Q: The target is an HTH cro/C1-type domain-containing protein from Verrucomicrobiota: MSRTHNKTSLPRFSALPKTYETLCRLHMPRTIHDGIELEAATEIIDLMAGHKLTKDQEDYLTTLADLVAVYEENHIDQLPKLKPHEFLAAHLDNIGMSATAWGKLIGIDRSTASRLLRGERKFNTDHIRKTAEALHIDAGLMI

The starting binder is a nanobody, numbered sequentially along its chain: DVQLQASGGGSVQAGGSLRLSCVASQNIFEDGLVGWYRQVPGSQRERVALILADSISYAGSVEGRFTISRDNAKNSIYLQMNNLKPEDSAVYYCRALYGRLYWGQGTQVTVSS

Here is the predicted structure of the unmutated complex.
Amino acid sequence: MSRTHNKTSLPRFSALPKTYETLCRLHMPRTIHDGIELEAATEIIDLMAGHKLTKDQEDYLTTLADLVAVYEENHIDQLPKLKPHEFLAAHLDNIGMSATAWGKLIGIDRSTASRLLRGERKFNTDHIRKTAEALHIDAGLMI
Amino acid sequence: DVQLQASGGGSVQAGGSLRLSCVASQNIFEDGLVGWYRQVPGSQRERVALILADSISYAGSVEGRFTISRDNAKNSIYLQMNNLKPEDSAVYYCRALYGRLYWGQGTQVTVSS
């Protein structure tokens, strides 16, 4: 399953629960065993990505994204894709934007921008939201 | 254990209409992320229409032609499919995500030219 799902086919972010408990009632995070379970997890991630989240929503998204990452690492040969930092680096190169220029665009210094693009530091939810807004890309591609 | 039972598939000529129904054995549609998916053999499963709370979304290919609805009193969701095209031919599945993921058995929709 691709992480490039069309977000226009998903309900609005505002319809999602705002607390950890109510998010778990909607979708209880679990070990992912197959592509069907991956698809469901990815739908929730795509609904949340790129928005301003509550603390509970951030914790929930992080938990679910970690479970997806573990699954994808174990199935790399079946579903090859770029890691989020590799995707963004390739995109910036394609549009001719430097790490420094991207950092300025989203309000981070050059050192932080460089580390994020090399994968030495993980994107947080603010990085994802601001980048998706500024570059007009699907925020789910950066999770 | 929760079961979803889909119905309403069949054969129709292009331009025709069909209405799919899906009933759940428990109340899982009211608060869940629920709706319809479709799959053509050899292709990935495609989201068609979803409901979460009062928010509804459609795949671009069906928007304006398909209408999803939910009747909480009957534990049911529906897909009204109008102006059907051969490209809509697929097995249609109802699905609900509420704590866990629940799938119905597929119902075949075949649209002939």

A: All structures and binding effects here are computed predictions, not measurements.

Q: For the Leu52Ile variant, which way does binding to the target move?

A: Predicted binding deteriorates sharply. Leu52, in the binder's CDR2, nestles against target Pro11, Ala15, Leu16 and Leu26, whereas the variant has no reliable placement. Isoleucine is just as hydrophobic but branches closer to the backbone, so this patch probably depends on shape as well as greasiness.

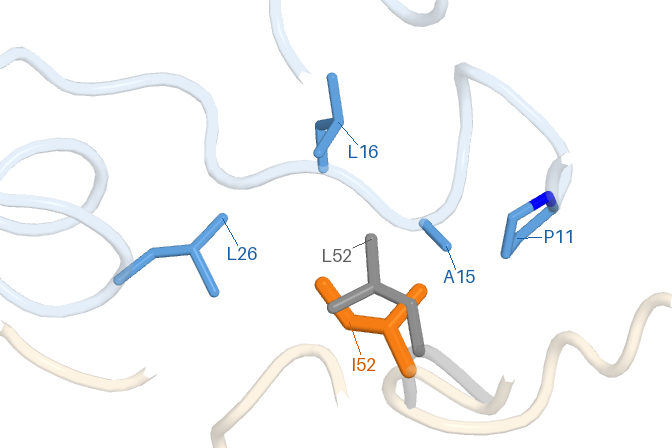
Leu52Ile, with the old side chain in gray, the new one in orange, and target Pro11, Ala15, Leu16 and Leu26 in blue. The close-ups each come from a single predicted structure, whose polar contacts are dashed; the discussion ignores those that don't recur across predictions.

Q: Does Gly99Pro strengthen binding?

A: No, modelled binding gets far weaker. Gly99 in CDR3 forms backbone-to-backbone hydrogen bonds with target Arg25, Leu26 and Met28, and no convincing complex emerges with proline there. Proline lacks an amide hydrogen and restricts the backbone, either of which could disrupt that pairing.

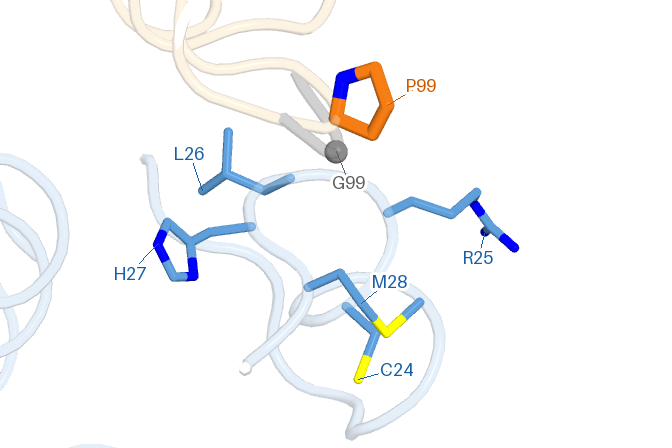
Gly99Pro laid onto the earlier design's pose, beside target Arg25, Leu26 and Met28.

Q: How does Gly99Ile look for binding?

A: Poor; predicted binding deteriorates. Isoleucine keeps the backbone hydrogen bonds and adds packing against target Arg25, so the contacts do not explain the loss. The loop may favor a backbone shape that glycine adopts more easily.

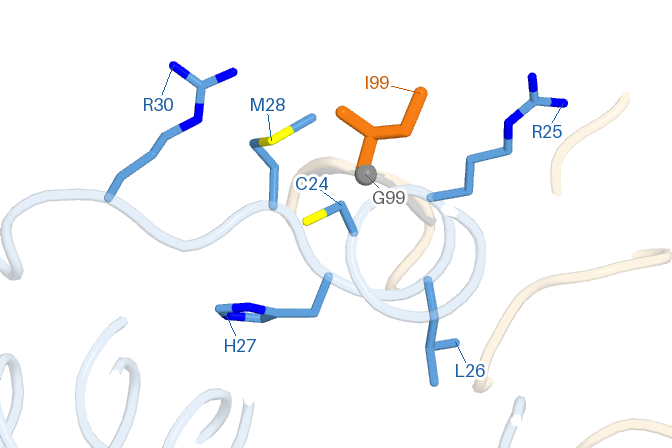
Gly99Ile with target Arg25, Leu26, Met28 and Arg30.

Q: Does the Tyr98Phe variant bind more tightly than the best design so far?

A: No, it is predicted to bind about as tightly, and Tyr98 stays. Either ring at this CDR3 position rests against target Arg25, which suggests that the tyrosine hydroxyl contributes little.

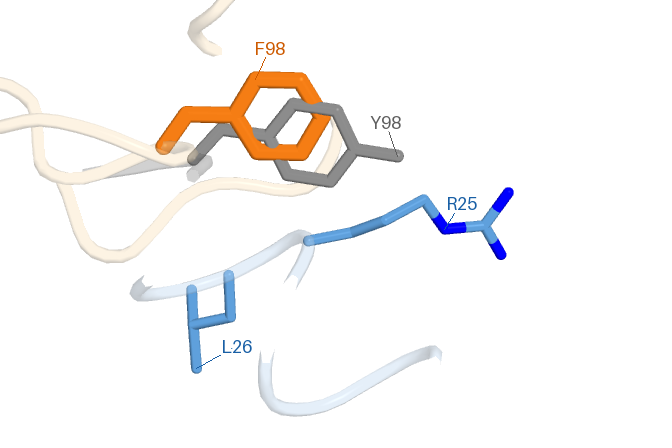
Tyr98Phe beside target Arg25 and Leu26.

Q: In which direction, if any, does Gly99Leu change binding?

A: Computed binding declines. Like isoleucine, leucine preserves the backbone bonds to target Arg25, Leu26 and Met28 and leans on Arg25. Moving the branch point does not remove the penalty, so the cost may lie in having a side chain here at all.

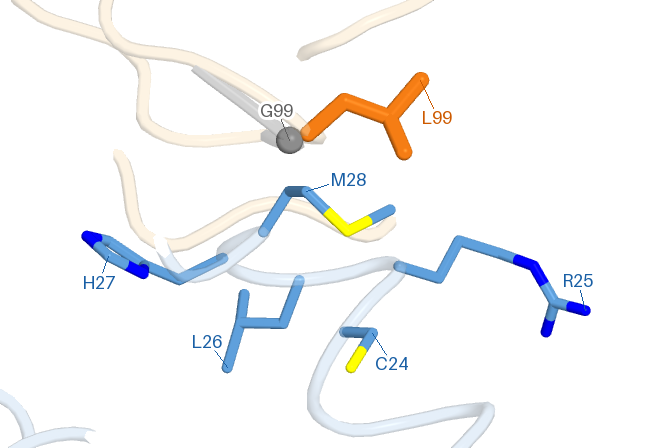
Gly99Leu with the target stretch from Cys24 to Met28.

Q: Does Asp31Glu + Leu33Met + Asp54Glu strengthen binding?

A: Yes, it strengthens predicted binding and becomes the best design so far. In CDR1, Met33 keeps leucine's contact with target Pro11 and also reaches Leu47, while position 31 only grazes target Leu26 before and after. In CDR2, Glu54 brushes target Arg12, where aspartate has no lasting contact. Methionine's longer hydrophobic reach and an acid near arginine are both plausible benefits, but no swap can be credited alone.

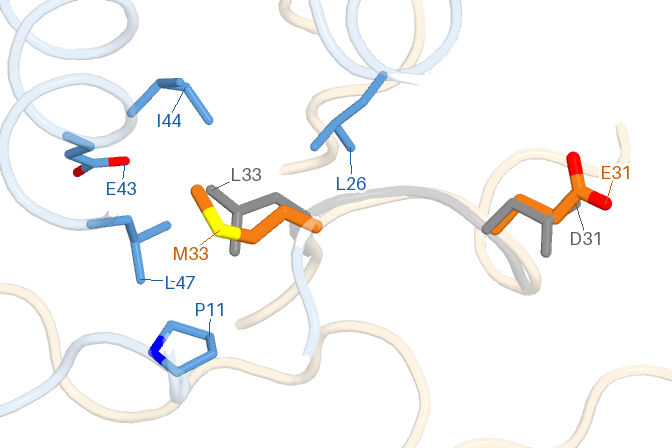
Leu33Met and Asp31Glu with target residues including Pro11, Leu26 and Leu47.

Q: How does Leu50Phe look on that new background?

A: Very poor; modelled binding falls steeply. Both residues at this CDR2 position touch target Pro11. Elsewhere, binder Tyr37 gains a hydrogen bond to target Glu39, and binder Leu101 loses its packing against target Ala40. The larger ring may disturb the fit, though these changes do not clearly explain so large a drop.

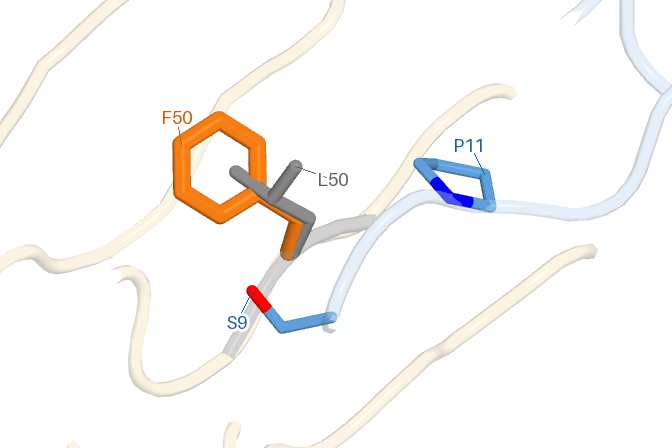
Leu50Phe near target Ser9 and Pro11, with the old binder laid onto the new pose.

Q: Does the Gly32Tyr + Ser55Ile + Ala59Tyr variant bind more tightly than the best design so far?

A: No, it is expected to bind far less tightly, and its position on the target is uncertain. Beforehand, Gly32 in CDR1 and Ala59 in CDR2 merely skim target Leu26 and Ser9, respectively. Ser55 in CDR2 sits against target Pro11 and Arg12 and hydrogen-bonds to the Arg12 backbone. Isoleucine has no hydroxyl and every swap adds bulk, but their effects cannot be separated.

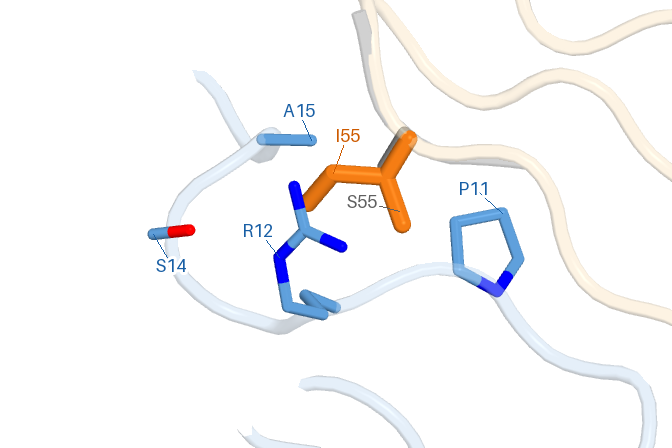
Ser55Ile laid onto the earlier design's pose, near target Pro11, Arg12, Ser14 and Ala15.

Q: For the Gly99Lys variant, which way does binding go?

A: Predicted binding deteriorates greatly. Lysine retains glycine's backbone bonds, lies against target Arg25 and adds a backbone hydrogen bond to target Arg30, so lost contacts are not the explanation. A positive charge near those arginines may compound the apparent cost of replacing glycine.

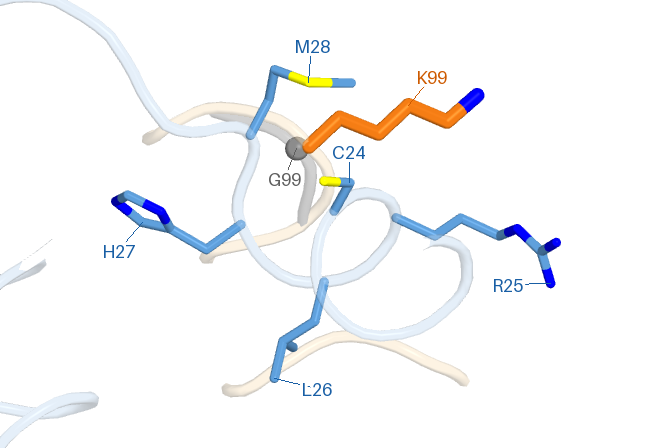
Gly99Lys alongside target Cys24 through Met28.

Q: Does Tyr58Phe strengthen binding?

A: Yes, computed binding is stronger, and the swap is carried forward. Tyr58 in CDR2 makes only glancing contact with target Ser9, and phenylalanine makes similarly faint contact with Thr8 and Ser9. The contacts do not show why removing the hydroxyl helps.

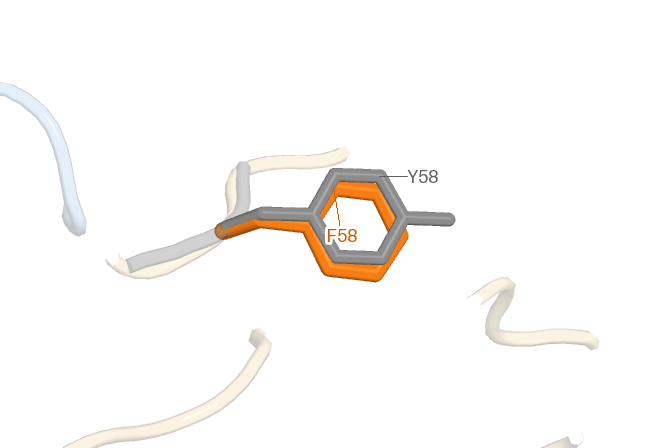
Tyr58Phe, with no target residue close enough to be drawn.

Q: How does Gly32Arg + Tyr98Ile + Arg100Ser look for binding?

A: Very poor; predicted binding drops heavily, with no dependable bound arrangement. Before the swaps, binder Gly32 grazes target Leu26, Tyr98 rests on target Arg25, and Arg100 in CDR3 lies against target Arg30 despite their like charges. Serine might ease that repulsion, but it also gives up packing, while position 98 loses its ring and position 32 gains bulk and charge. Any of these could be responsible.

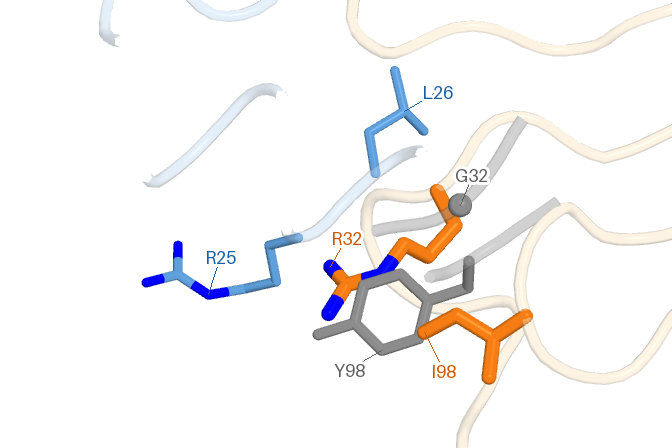
Tyr98Ile and Gly32Arg laid onto the earlier design's pose, beside target Arg25 and Leu26.

Q: Does the Leu101Ala variant bind more tightly than the best design so far?

A: Yes, it is predicted to bind more tightly, so Ala101 is kept. Leu101 in CDR3 contacts target Ile36 and Ala40, whereas alanine scarcely reaches Ala40. Binder Trp103 also loses its packing against Ile36, but framework Arg47 gains a hydrogen bond to the backbone of target Asn6. A smaller side chain may let the binder settle better elsewhere.

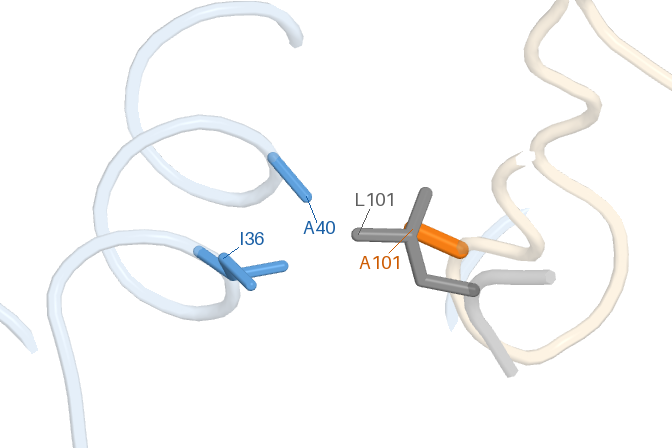
Leu101Ala with target Ile36 and Ala40.

Q: What direction does binding take with Ser55Gly?

A: Modelled binding deteriorates severely, and the binder cannot be placed with confidence. Ser55 fits against target Pro11 and Arg12 and bonds to the Arg12 backbone. Glycine removes the side chain and loosens the loop, so this lone swap suggests that the small polar serine helps anchor CDR2.

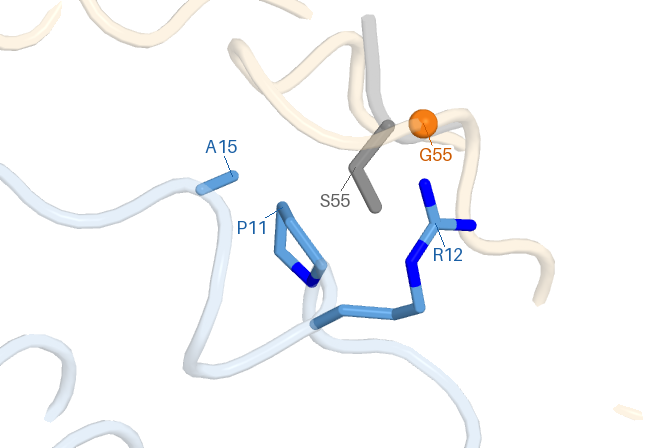
Ser55Gly laid onto the earlier design's pose, near target Pro11, Arg12 and Ala15.

Q: Does Ser57Ala strengthen binding?

A: No, predicted binding stays about the same, and Ser57 remains. Alanine at this CDR2 position still touches target Ser9 and Leu10 but gives up the hydrogen bond to the Ser9 backbone, and binder Ser55 stops packing against target Arg12. That bond appears dispensable when a small side chain fills the spot.

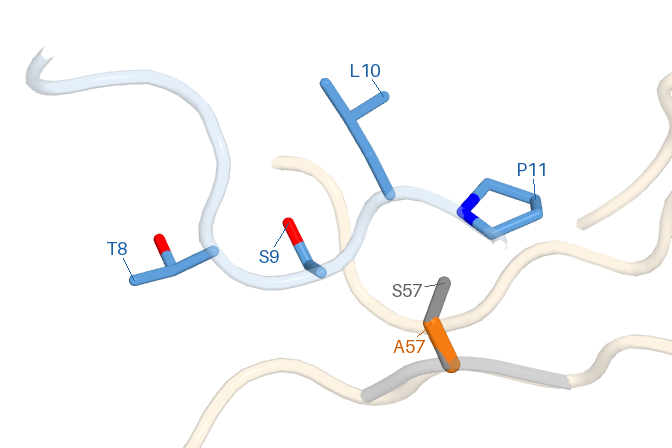
Ser57Ala with target Thr8, Ser9, Leu10 and Pro11.

Q: How does Glu54Leu look for binding?

A: Very poor; computed binding is much weaker, and no trustworthy pose emerges. Binder Glu54 only brushes target Arg12, so direct contact hardly accounts for the size of the loss. An acid may offer longer-range attraction to that arginine, or simply suit this part of the loop better than a hydrophobic residue.

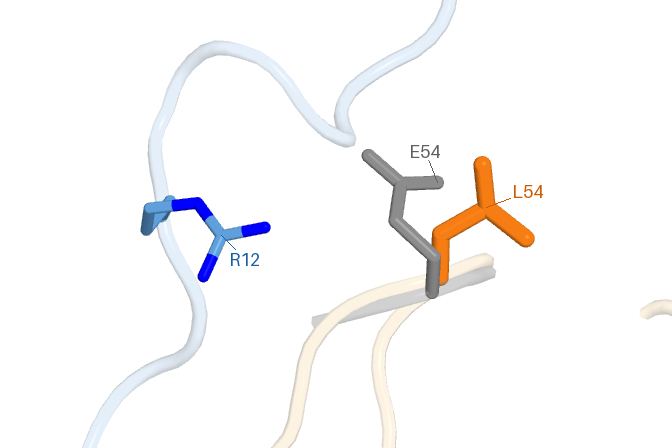
Glu54Leu laid onto the earlier design's pose, beside target Arg12.

Q: Does the Leu52Arg variant bind more tightly than the best design so far?

A: No, far less tightly in the prediction. The binder takes a different pose, in which position 52 leaves target Pro11, Ala15, Leu16 and Leu26 to lie against Thr42 and Asp46, forming a salt bridge with the latter. The hydrophobic patch probably cannot accommodate a long, charged side chain, and the new bridge does not compensate.

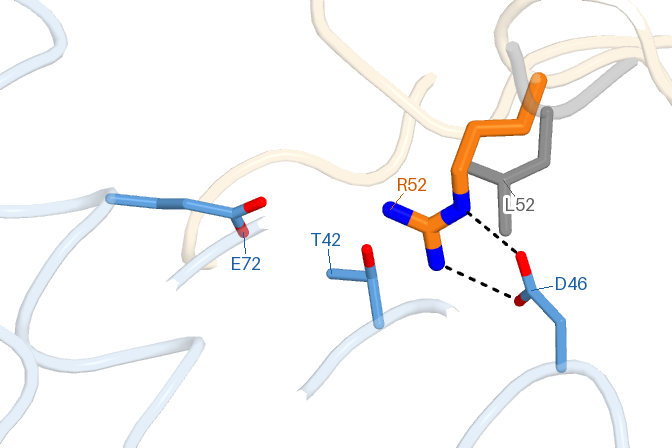
Leu52Arg with target Thr42, Asp46 and Glu72, the old binder laid onto the new pose.

Q: For the Leu97Phe variant, which way does binding move?

A: Predicted binding deteriorates sharply. Leu97 in CDR3 fits against target His27 and Ile44, but with phenylalanine the pose shifts and the ring meets Ile45, Ala65 and Val68. Binder Arg45 loses its salt bridge to target Glu39, and binder Ser55 loses its packing against target Pro11 and Arg12. The ring seems too large for leucine's site.

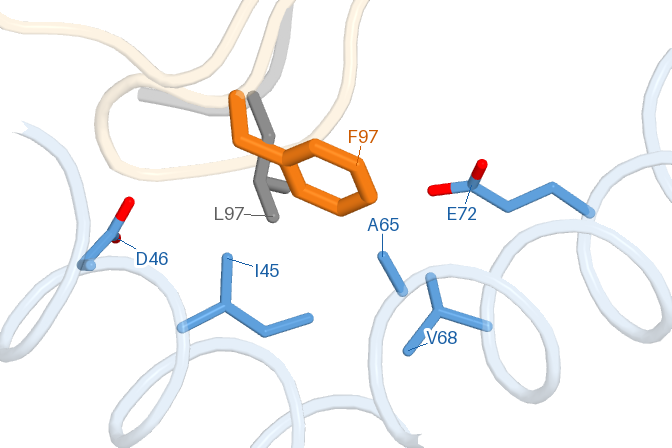
Leu97Phe with target Ile45, Ala65 and Val68, the old binder laid onto the new pose.

Q: Which design is best overall?

A: The one carrying Asp31Glu + Leu33Met + Asp54Glu + Tyr58Phe + Leu101Ala. It is predicted to bind far better than the starting design, with a confidently modelled interface. Its sequence is: DVQLQASGGGSVQAGGSLRLSCVASQNIFEEGMVGWYRQVPGSQRERVALILAESISFAGSVEGRFTISRDNAKNSIYLQMNNLKPEDSAVYYCRALYGRAYWGQGTQVTVSS

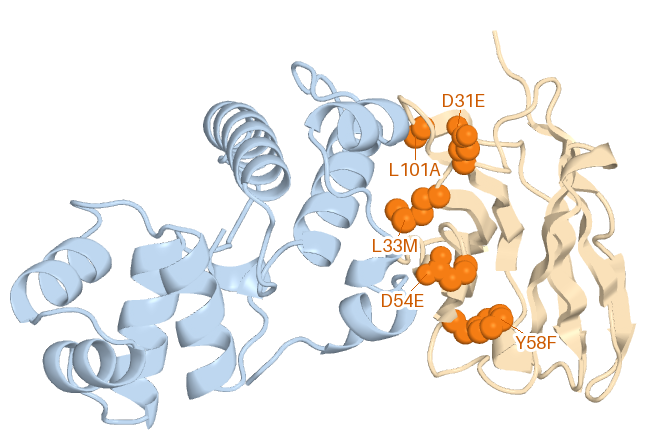
The whole final complex, with the target in pale blue, the binder in pale orange and the side chains that differ from the start as orange spheres.

Q: What does this target want from a binder?

A: The predictions favor closely fitting, nonaromatic hydrophobic side chains. Binder Met33, Leu50 and Leu52 gather around target Pro11, with Leu52 also covering Ala15, Leu16 and Leu26, while binder Leu97 meets target His27 and Ile44.

They also favor positive charges facing the target's acidic helix: binder Arg45 pairs with target Glu39, and binder Arg47 and Arg95 pair with target Glu43, which also accepts a hydrogen bond from binder Tyr37. Small residues suit the contacts with the target's backbone, namely glycine at binder position 99, serine at 55, and serine or alanine at 57. At the binder's margins, the preferences are glutamate over leucine at 54, phenylalanine at 58 and alanine at 101, with either tyrosine or phenylalanine at 98.

The predictions argue against replacing binder Gly99 or Ser55, putting phenylalanine at 50 or 97, and changing the branching or charge at 52. Extra contacts alone are a poor guide to predicted binding here, since adding them at 99 accompanies a loss and trimming them at 101 accompanies a gain.